# Shaping a helical minibinder against LP1G.18

LP1G.18 is a protein from *Lysinibacillus*, and the sequence used here may represent just one domain. The binding site lay on a mostly helical face, with a hydrophobic patch bordered by lysines and glutamates. All structures and binding outcomes below were computed, not measured.

Target sequence: MILVINEKESAVLALHLAIMRKSYKKLIKRDYKARRDVLMQSYDYLLEMVKEAVESENEVNEVHLDELDREVLCAVLSSYVDKLGEIDLNEEMIEQLQTMKELELRCKELMQCEHETA

Starting binder, 93 residues: SEEEEEEEEEEEEEEEEEEEEIEEILSAAFKFLRLFRPIYKNRPKLRKEIVKALLSIIELLLDMVEDPEIRKKYKPLLQAELQEEEEEEEEEQ

In silico complex, binder last:
């Protein structure tokens, strides 16, 4: 499955993934250790791919995601959107939130499409 | 660079302090600026997007923090980055 992201989306994702890594690791501590390890592998794959997208200079990049990668991405995006929705945002954070909401919708739509065809 | 991830990792209680979590995010945010500076150094439009978004997150987190020790540690770092960003904008006009 392919996620198509522009430069702004890549930058926002790279930022968010980099700064929230430890928080995500704490969030999934409720799962079994083996599952935690696989989830963190997907997290780090996402971070590496969006970092490469930022480094590329392409206006648009394609990131290949398997099922677990999509699950991790959707969880990260949902957590971010929920956290920002609890606080008063300035104009710059509102733009960032909008970008993340659009990404979250696209990620969820991709999962729905594949689920329906299977 | 070879960390043998291990089971010796002790699980910490997550219920200690939400401000400890905020400080960890603050620290990661400033590390991000430093580590990714070579990426955006030669791309001023991308630099604006990344730096602006990151400084907004840092500013928001500092407003949420009640611990004055954390504020004293990170607020000068935020102000230095904001000043550097203003100087870059002036040069680009």
């Amino acid at each position: 499955m392919i996620l198509v992201i522009n430069e702004k989306e890549s930058a926002v994702l790279a930022l968010h993934l980099a700064i929230m890594r430890k928080s995500y690791k704490k969030l999934i501590k409720r799962d079994y250790k083996a599952r935690r390890d696989v989830l963190m592998q997907s997290y780090d794959y996402l971070l590496e791919m969006v970092k490469e997208a930022v480094e590329s200079e392409n206006e648009v990049n394609e990131v290949h995601l398997d099922e677990l990668d999509r699950e991790v991405l959707c969880a990260v995006l949902s957590s971010y959107v929920d956290k920002l929705g609890e606080i008063d945002l300035n104009e710059e954070m509102i733009e960032q939130l909008q970008t993340m909401k659009e990404l979250e919708l696209r990620c969820k739509e991709l999962m729905q499409c594949e689920h329906e065809t299977a | 660079s070879e960390e043998e991830e291990e089971e010796e990792e002790e699980e910490e209680e997550e219920e200690e302090e939400e401000e400890e979590e905020i400080e960890e995010i603050l620290s990661a945010a400033f590390k991000f600026l430093r580590l990714f500076r070579p990426i955006y150094k030669n791309r001023p439009k991308l630099r604006k997007e990344i730096v602006k978004a990151l400084l907004s997150i840092i500013e928001l987190l500092l407003d949420m923090v009640e611990d004055p020790e954390i504020r004293k540690k990170y607020k000068p770092l935020l102000q230095a980055e904001l000043q550097e960003e203003e100087e870059e904008e002036e040069e680009e006009q």

Each design added mutations to the parent sequence, the best binder up to that point, and was compared with it.

## The target's hydrophobic patch

The first design, Ile39 to Trp with Leu54 to Val, was expected to weaken the complex. Ile39 in binder helix 2 had rested on target Val54 and Glu55, and Leu54 in helix 3 on target Leu15. No reliable pose emerged, so neither mutation could be singled out.

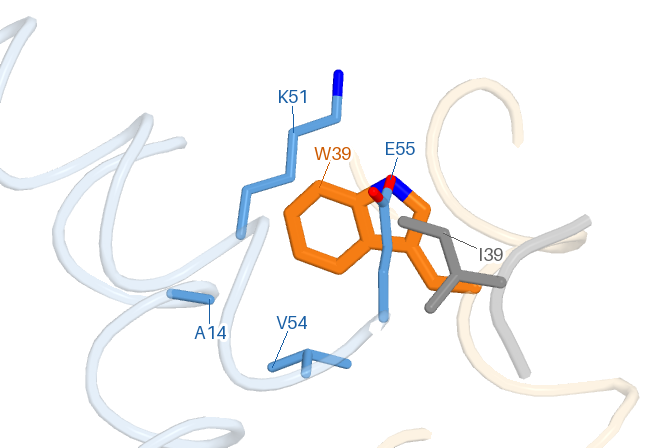
Ile39 to Trp near target Val54 and Glu55, with the old side chain gray, the new one orange and target residues blue. The close-ups each come from a single predicted structure, whose polar contacts are dashed; only those that persist from model to model count as bonds in the text.

For Glu11 to Met, Glu24 to Ile and Ile57 to Gly, the predicted outcome was a loss, again without a trustworthy pose. The glutamates had formed salt bridges, Glu11 with target Arg36 and Glu24 with target Lys22 and Lys26, while Ile57 had touched target Met93. Glycine may also have loosened helix 3.

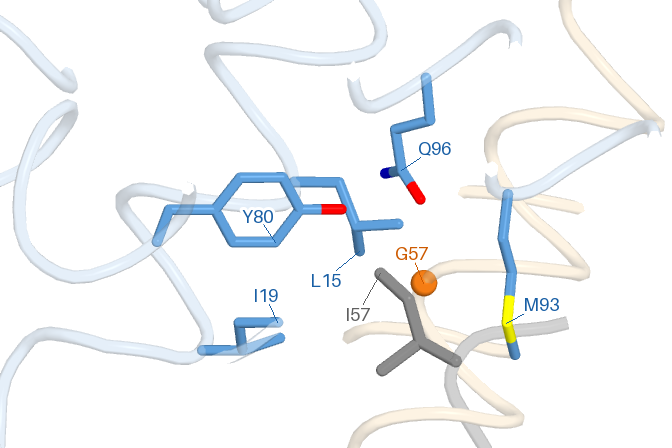
Ile57 to Gly near target Leu15, Met93 and Gln96.

With Phe32 to Met, the modelled association seemed to improve. This helix 2 position kept its contacts with target Ala14, Leu15 and Ala18 and added Lys51. The binder shifted, bringing its Phe36 onto target Ala11 and Ala14. Flexible methionine probably settled into the patch more easily than a rigid ring. This became the parent sequence.

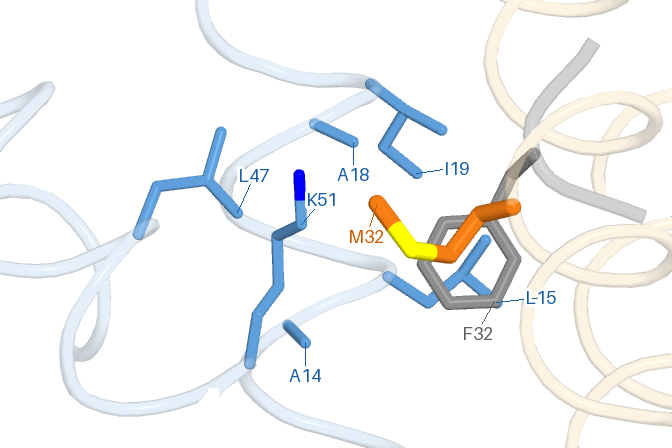
Phe32 to Met among target Ala14, Leu15, Ala18 and Lys51.

## Around target Lys8 and Ala11

After Glu24 to Asp and Glu49 to Ser, the computed interface was plausibly as stable as before. Asp24 preserved the salt bridge to target Lys22, while Ser49 in helix 3 replaced a salt bridge to target Lys8 with a hydrogen bond. A neutral polar partner apparently sufficed, but the parent sequence stayed.

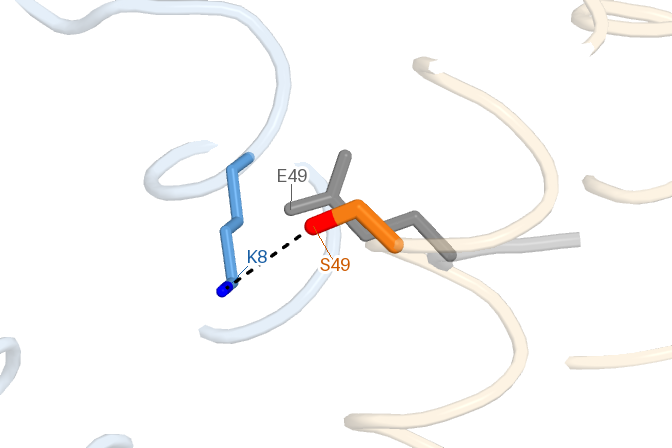
Glu49 to Ser beside target Lys8.

According to the prediction, Glu17 to Asp with Glu49 to Lys made the binder far worse at holding the target. No dependable pose was found. Glu17, in a binder loop, had only grazed target Lys26, so the likelier cause was placing a positive charge opposite target Lys8.

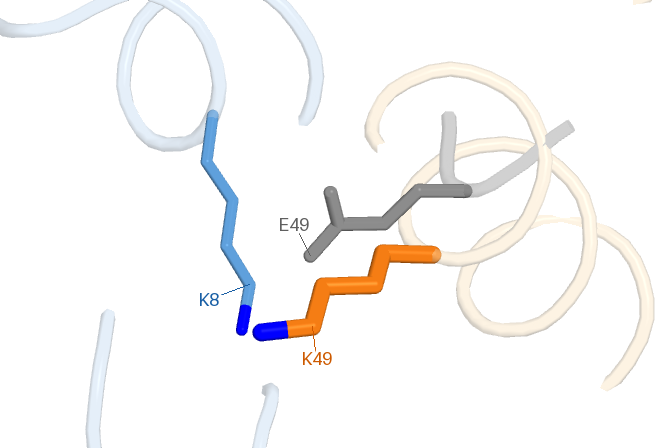
Glu49 to Lys beside target Lys8.

Phe36 to Tyr, in binder helix 2, disfavored binding in the model. The ring still met target Ala11, Ala14 and Val54, but binder Glu49 lost target Lys8, and binder Leu61 lost target Ile19. The added hydroxyl may have suited this nonpolar spot poorly.

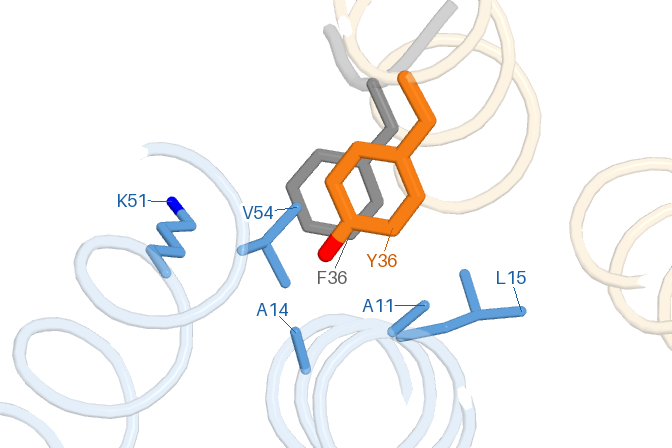
Phe36 to Tyr against target Ala11, Ala14 and Val54.

Glu18 to Ser, Phe36 to Ala and Leu61 to Ile were together expected to weaken the complex greatly, and gave no convincing pose. Glu18 had only brushed target Lys26, and Leu61 had lain against target Ile19. Removing the ring that covered target Ala11, Ala14 and Val54 was the leading suspect, though it was not tested alone.

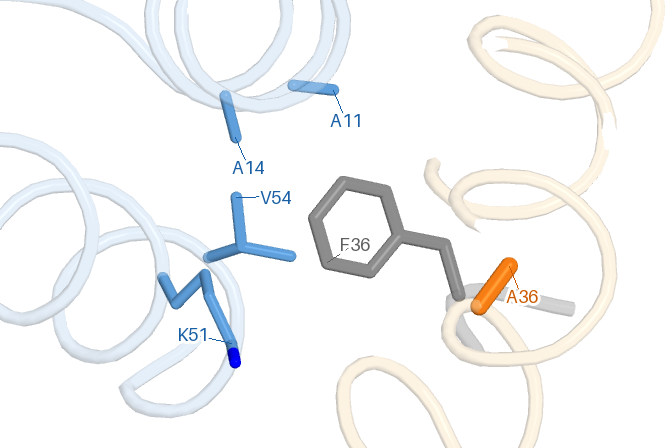
Phe36 to Ala, overlaid on the earlier pose, near target Ala11, Ala14 and Val54.

## Binder helix 3 and its neighbors

The predicted outcome of Ile25 to Met, Leu35 to Arg and Ile57 to Ala was an improvement. Met25 stayed on target Ile19, while Arg35 sat near the like charge of target Lys51. Ala57 gave up target Leu15 and Gln96 but kept Met93. Meanwhile, binder Ala29, Leu60 and Met64 gained target Ile19, Met93 and Ile87, respectively. A smaller residue that still favored a helix may have allowed closer seating. All three mutations were carried forward.

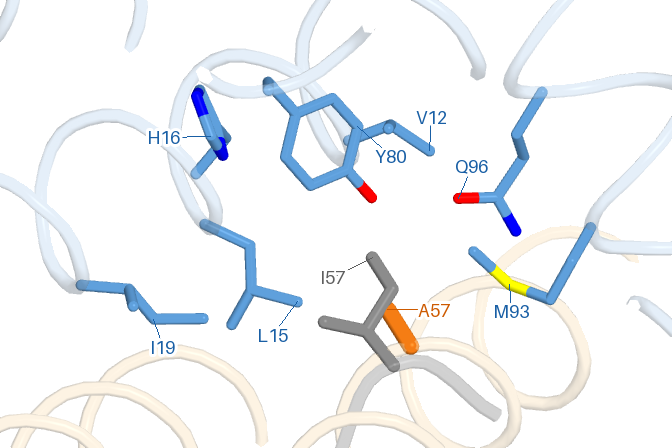
Ile57 to Ala near target Leu15, Met93 and Gln96.

With Glu17 to Asp, Leu46 to Phe and Ala53 to Lys, the modelled association seemed to deteriorate. Asp17 remained peripheral, and Phe46 met target Glu7 as leucine had. Lys53 added salt bridges to target Glu92 and Glu95, but binder Ile39, Ile50 and Leu54 each lost a contact. The new charge pairs may not have repaid that lost packing.

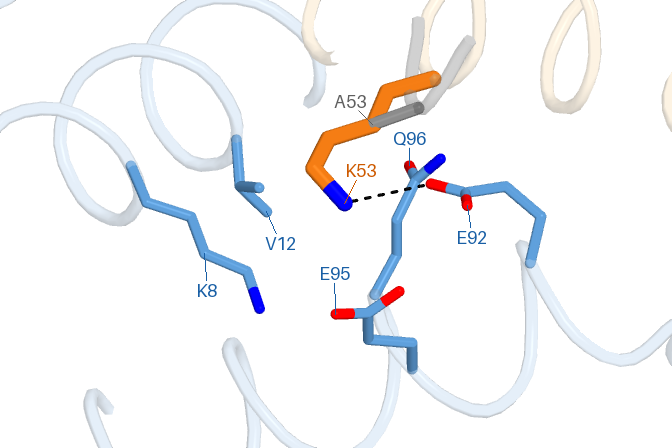
Ala53 to Lys among target Lys8, Glu92, Glu95 and Gln96.

After Ile50 to Thr, the computed interface was plausibly far less stable. Isoleucine had leaned on target Glu7 and Lys8, whereas the smaller, polar threonine only skimmed Lys8 and Ala11. Binder Glu49 also lost its salt bridge to target Lys8. In this parent sequence, that end of helix 3 apparently relied on isoleucine's bulk.

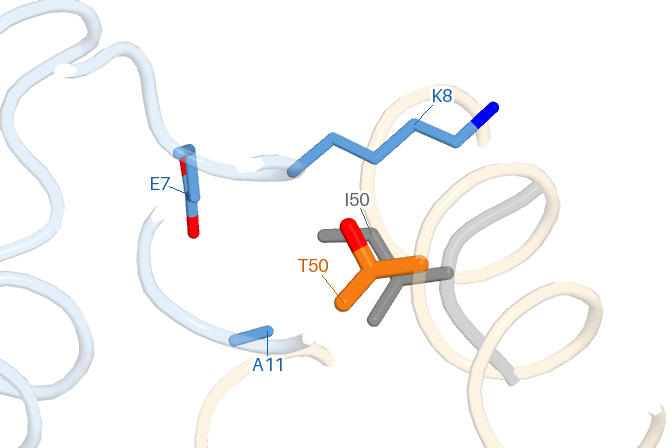
Ile50 to Thr near target Glu7, Lys8 and Ala11.

## The charged rim and target Leu15

The prediction for Glu21 to Arg, Arg35 to Lys and Leu61 to Phe was a binder worse at holding the target. Glu21 in helix 2 had hydrogen-bonded to target Ser23 and paired with Lys26, but arginine lost both links and faced a like charge. That probably outweighed the new salt bridge from Lys35 to target Glu55. Phe61 stayed on target Ile19.

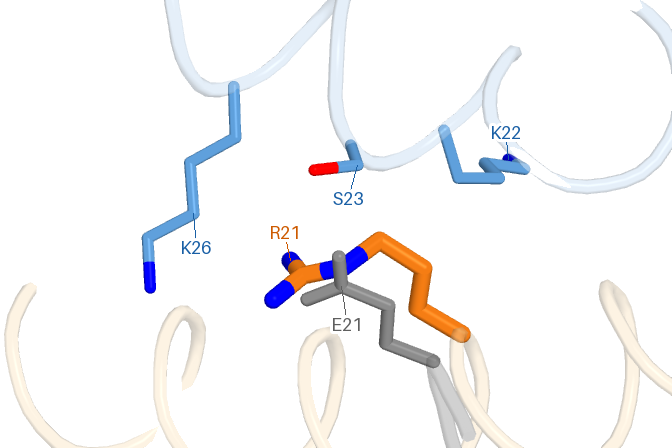
Glu21 to Arg near target Lys22, Ser23 and Lys26.

Glu24 to Ala with Leu54 to Ala favored binding in the model. Ala24 traded a salt bridge with target Lys22 for packing against it. Ala54 kept target Leu15 while releasing Ala11 and Val12, and binder Met32 and Phe36 gained target Ala18 and Leu15, respectively. Trimming may have let helix 2 settle further onto the patch. The pair entered the parent sequence.

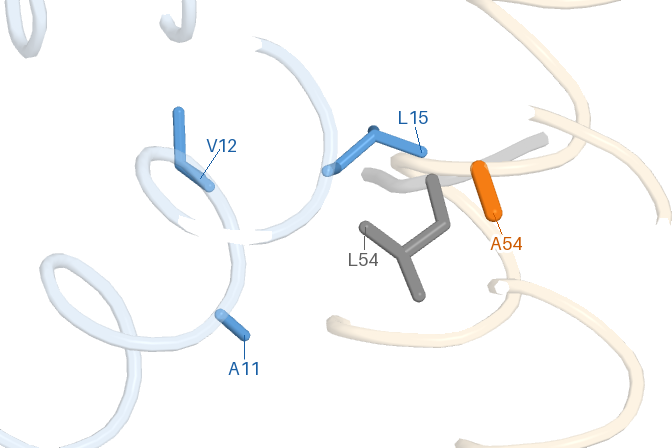
Leu54 to Ala near target Ala11, Val12 and Leu15.

Ala53 to Leu, Ser56 to Arg and Glu59 to Thr were expected to weaken the complex substantially. Leu53 turned to target Lys8 and Val12, losing the backbone hydrogen bond to target Gln96. Arg56 hardly reached target Glu92 and Met93, where serine had nestled, and Thr59 lost a faint contact with target Asn90. Larger side chains may have propped helix 3 away.

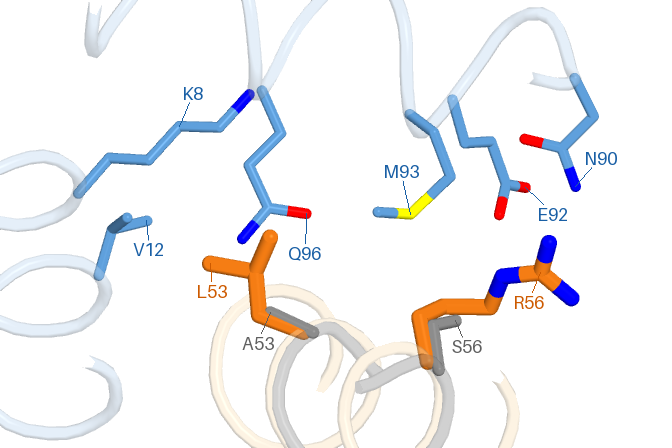
Ala53 to Leu and Ser56 to Arg near target Lys8, Glu92, Met93 and Gln96.

For Glu17 to Asp, Ala28 to Val and Ala54 to Val, the predicted outcome was a loss. Asp17 still only grazed target Lys26. Val28 added target Ile19 to its Ala18 contact, and binder Val54 stayed on target Leu15, but binder Phe36 lost Leu15. Branched valines, less suited to helices than alanine, may have disturbed the fit.

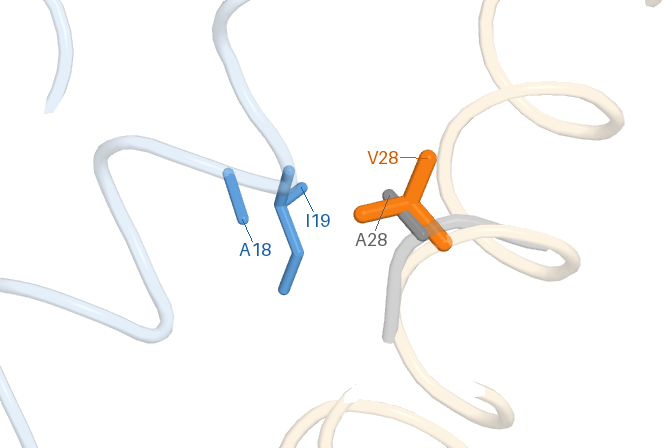
Ala28 to Val against target Ala18 and Ile19.

## Edges and center of the site

With Pro38 to Arg, Ile50 to Thr and Lys52 to Arg, the modelled association seemed to improve. Arg38 came just within reach of target Glu55, Thr50 kept target Ala11, and Arg52 touched target Glu92 more lightly than lysine had. These contacts did not explain the gain, though removing proline may have steadied helix 2. Threonine was perhaps tolerated because, in this parent sequence, Ile50 no longer leaned on target Glu7 and Lys8. All three were kept.

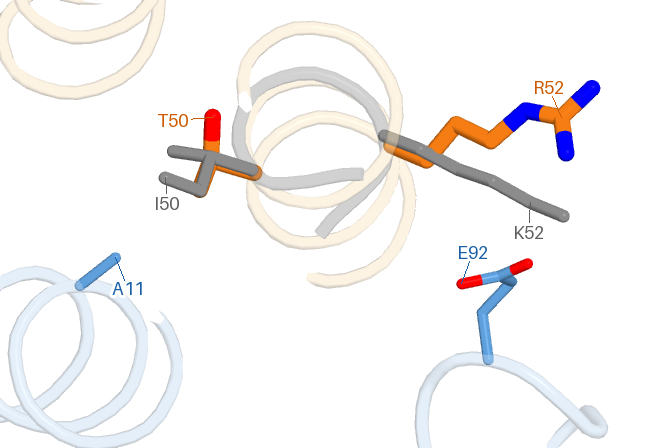
Ile50 to Thr and Lys52 to Arg near target Ala11 and Glu92.

After Ala28 to Tyr, Ala53 to Met and Ala54 to Phe, the computed interface was plausibly much less stable. The binder adopted a different pose, with position 28 moving from target Ala18 to Val54. Met53 lost the backbone hydrogen bond to target Gln96, and Phe54 spread across target Ala11, Val12 and Leu15. The original arrangement probably lacked room for this much bulk.

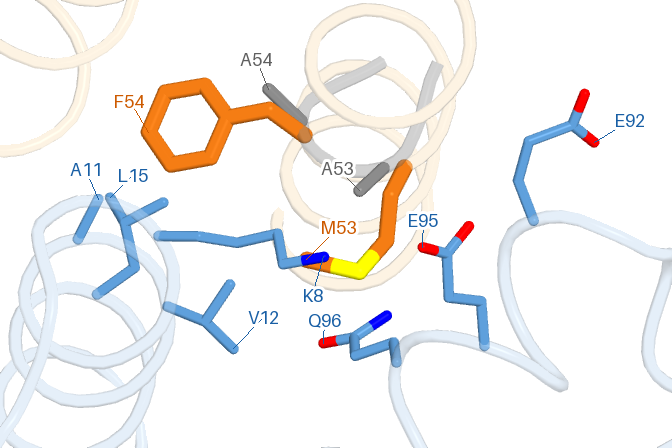
Ala53 to Met and Ala54 to Phe, with the old binder overlaid on the new pose, near target Leu15 and Gln96.

According to the prediction, Lys31 to Asp with Lys48 to Arg made the binder better at holding the target. Neither position, in helices 2 and 3 respectively, had a lasting target contact before or after, so the contacts offered no explanation. Both mutations were kept.

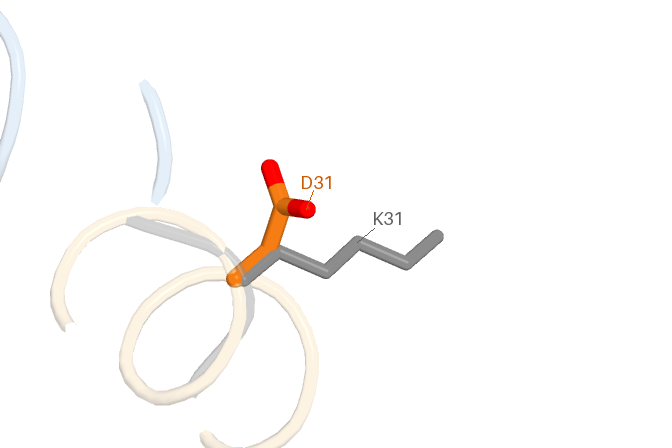
Lys31 to Asp, with no target residue close enough to be drawn.

## What the target wants

That last design was the overall best, with a confidently modelled interface and far better predicted binding than the start.

Final binder: SEEEEEEEEEEEEEEEEEEEEIEAMLSAAFDMLRRFRRIYKNRPKLRRETVRAALSAIELLLDMVEDPEIRKKYKPLLQAELQEEEEEEEEEQ

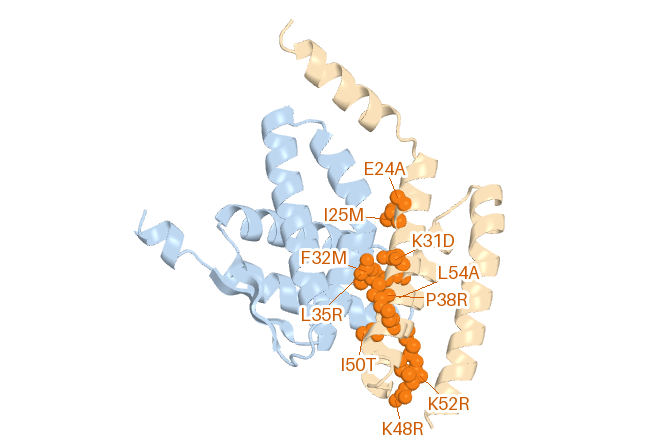
The final complex, with the target pale blue, the binder pale orange and side chains that differ from the start as orange spheres.

The predictions favored a hydrophobic center built on binder Met32 and Phe36, covering target Ala11, Ala14, Leu15, Ala18 and Val54. Binder Met25 on target Ile19, Ile39 and Tyr40 on target Val54, and Leu60 on target Ile87 and Leu89 extended it. Around these, they favored small residues: alanine at binder positions 24, 28, 53, 54 and 57, and serine at 56, although that evidence came from combined mutations.

At the rim, the favored design paired opposite charges: binder Glu13 and Glu21 with target Lys29 and Lys26, and binder Arg35 and Arg43 with target Glu55 and Glu7. Position 49 accepted an acidic or small polar residue.

The predictions argued against positive charges facing target Lys8 or Lys26, tyrosine or alanine at binder position 36, and added bulk at 28, 53 and 54. Threonine at 50 depended on its surroundings, so a mutation there needs judging afresh in each parent sequence.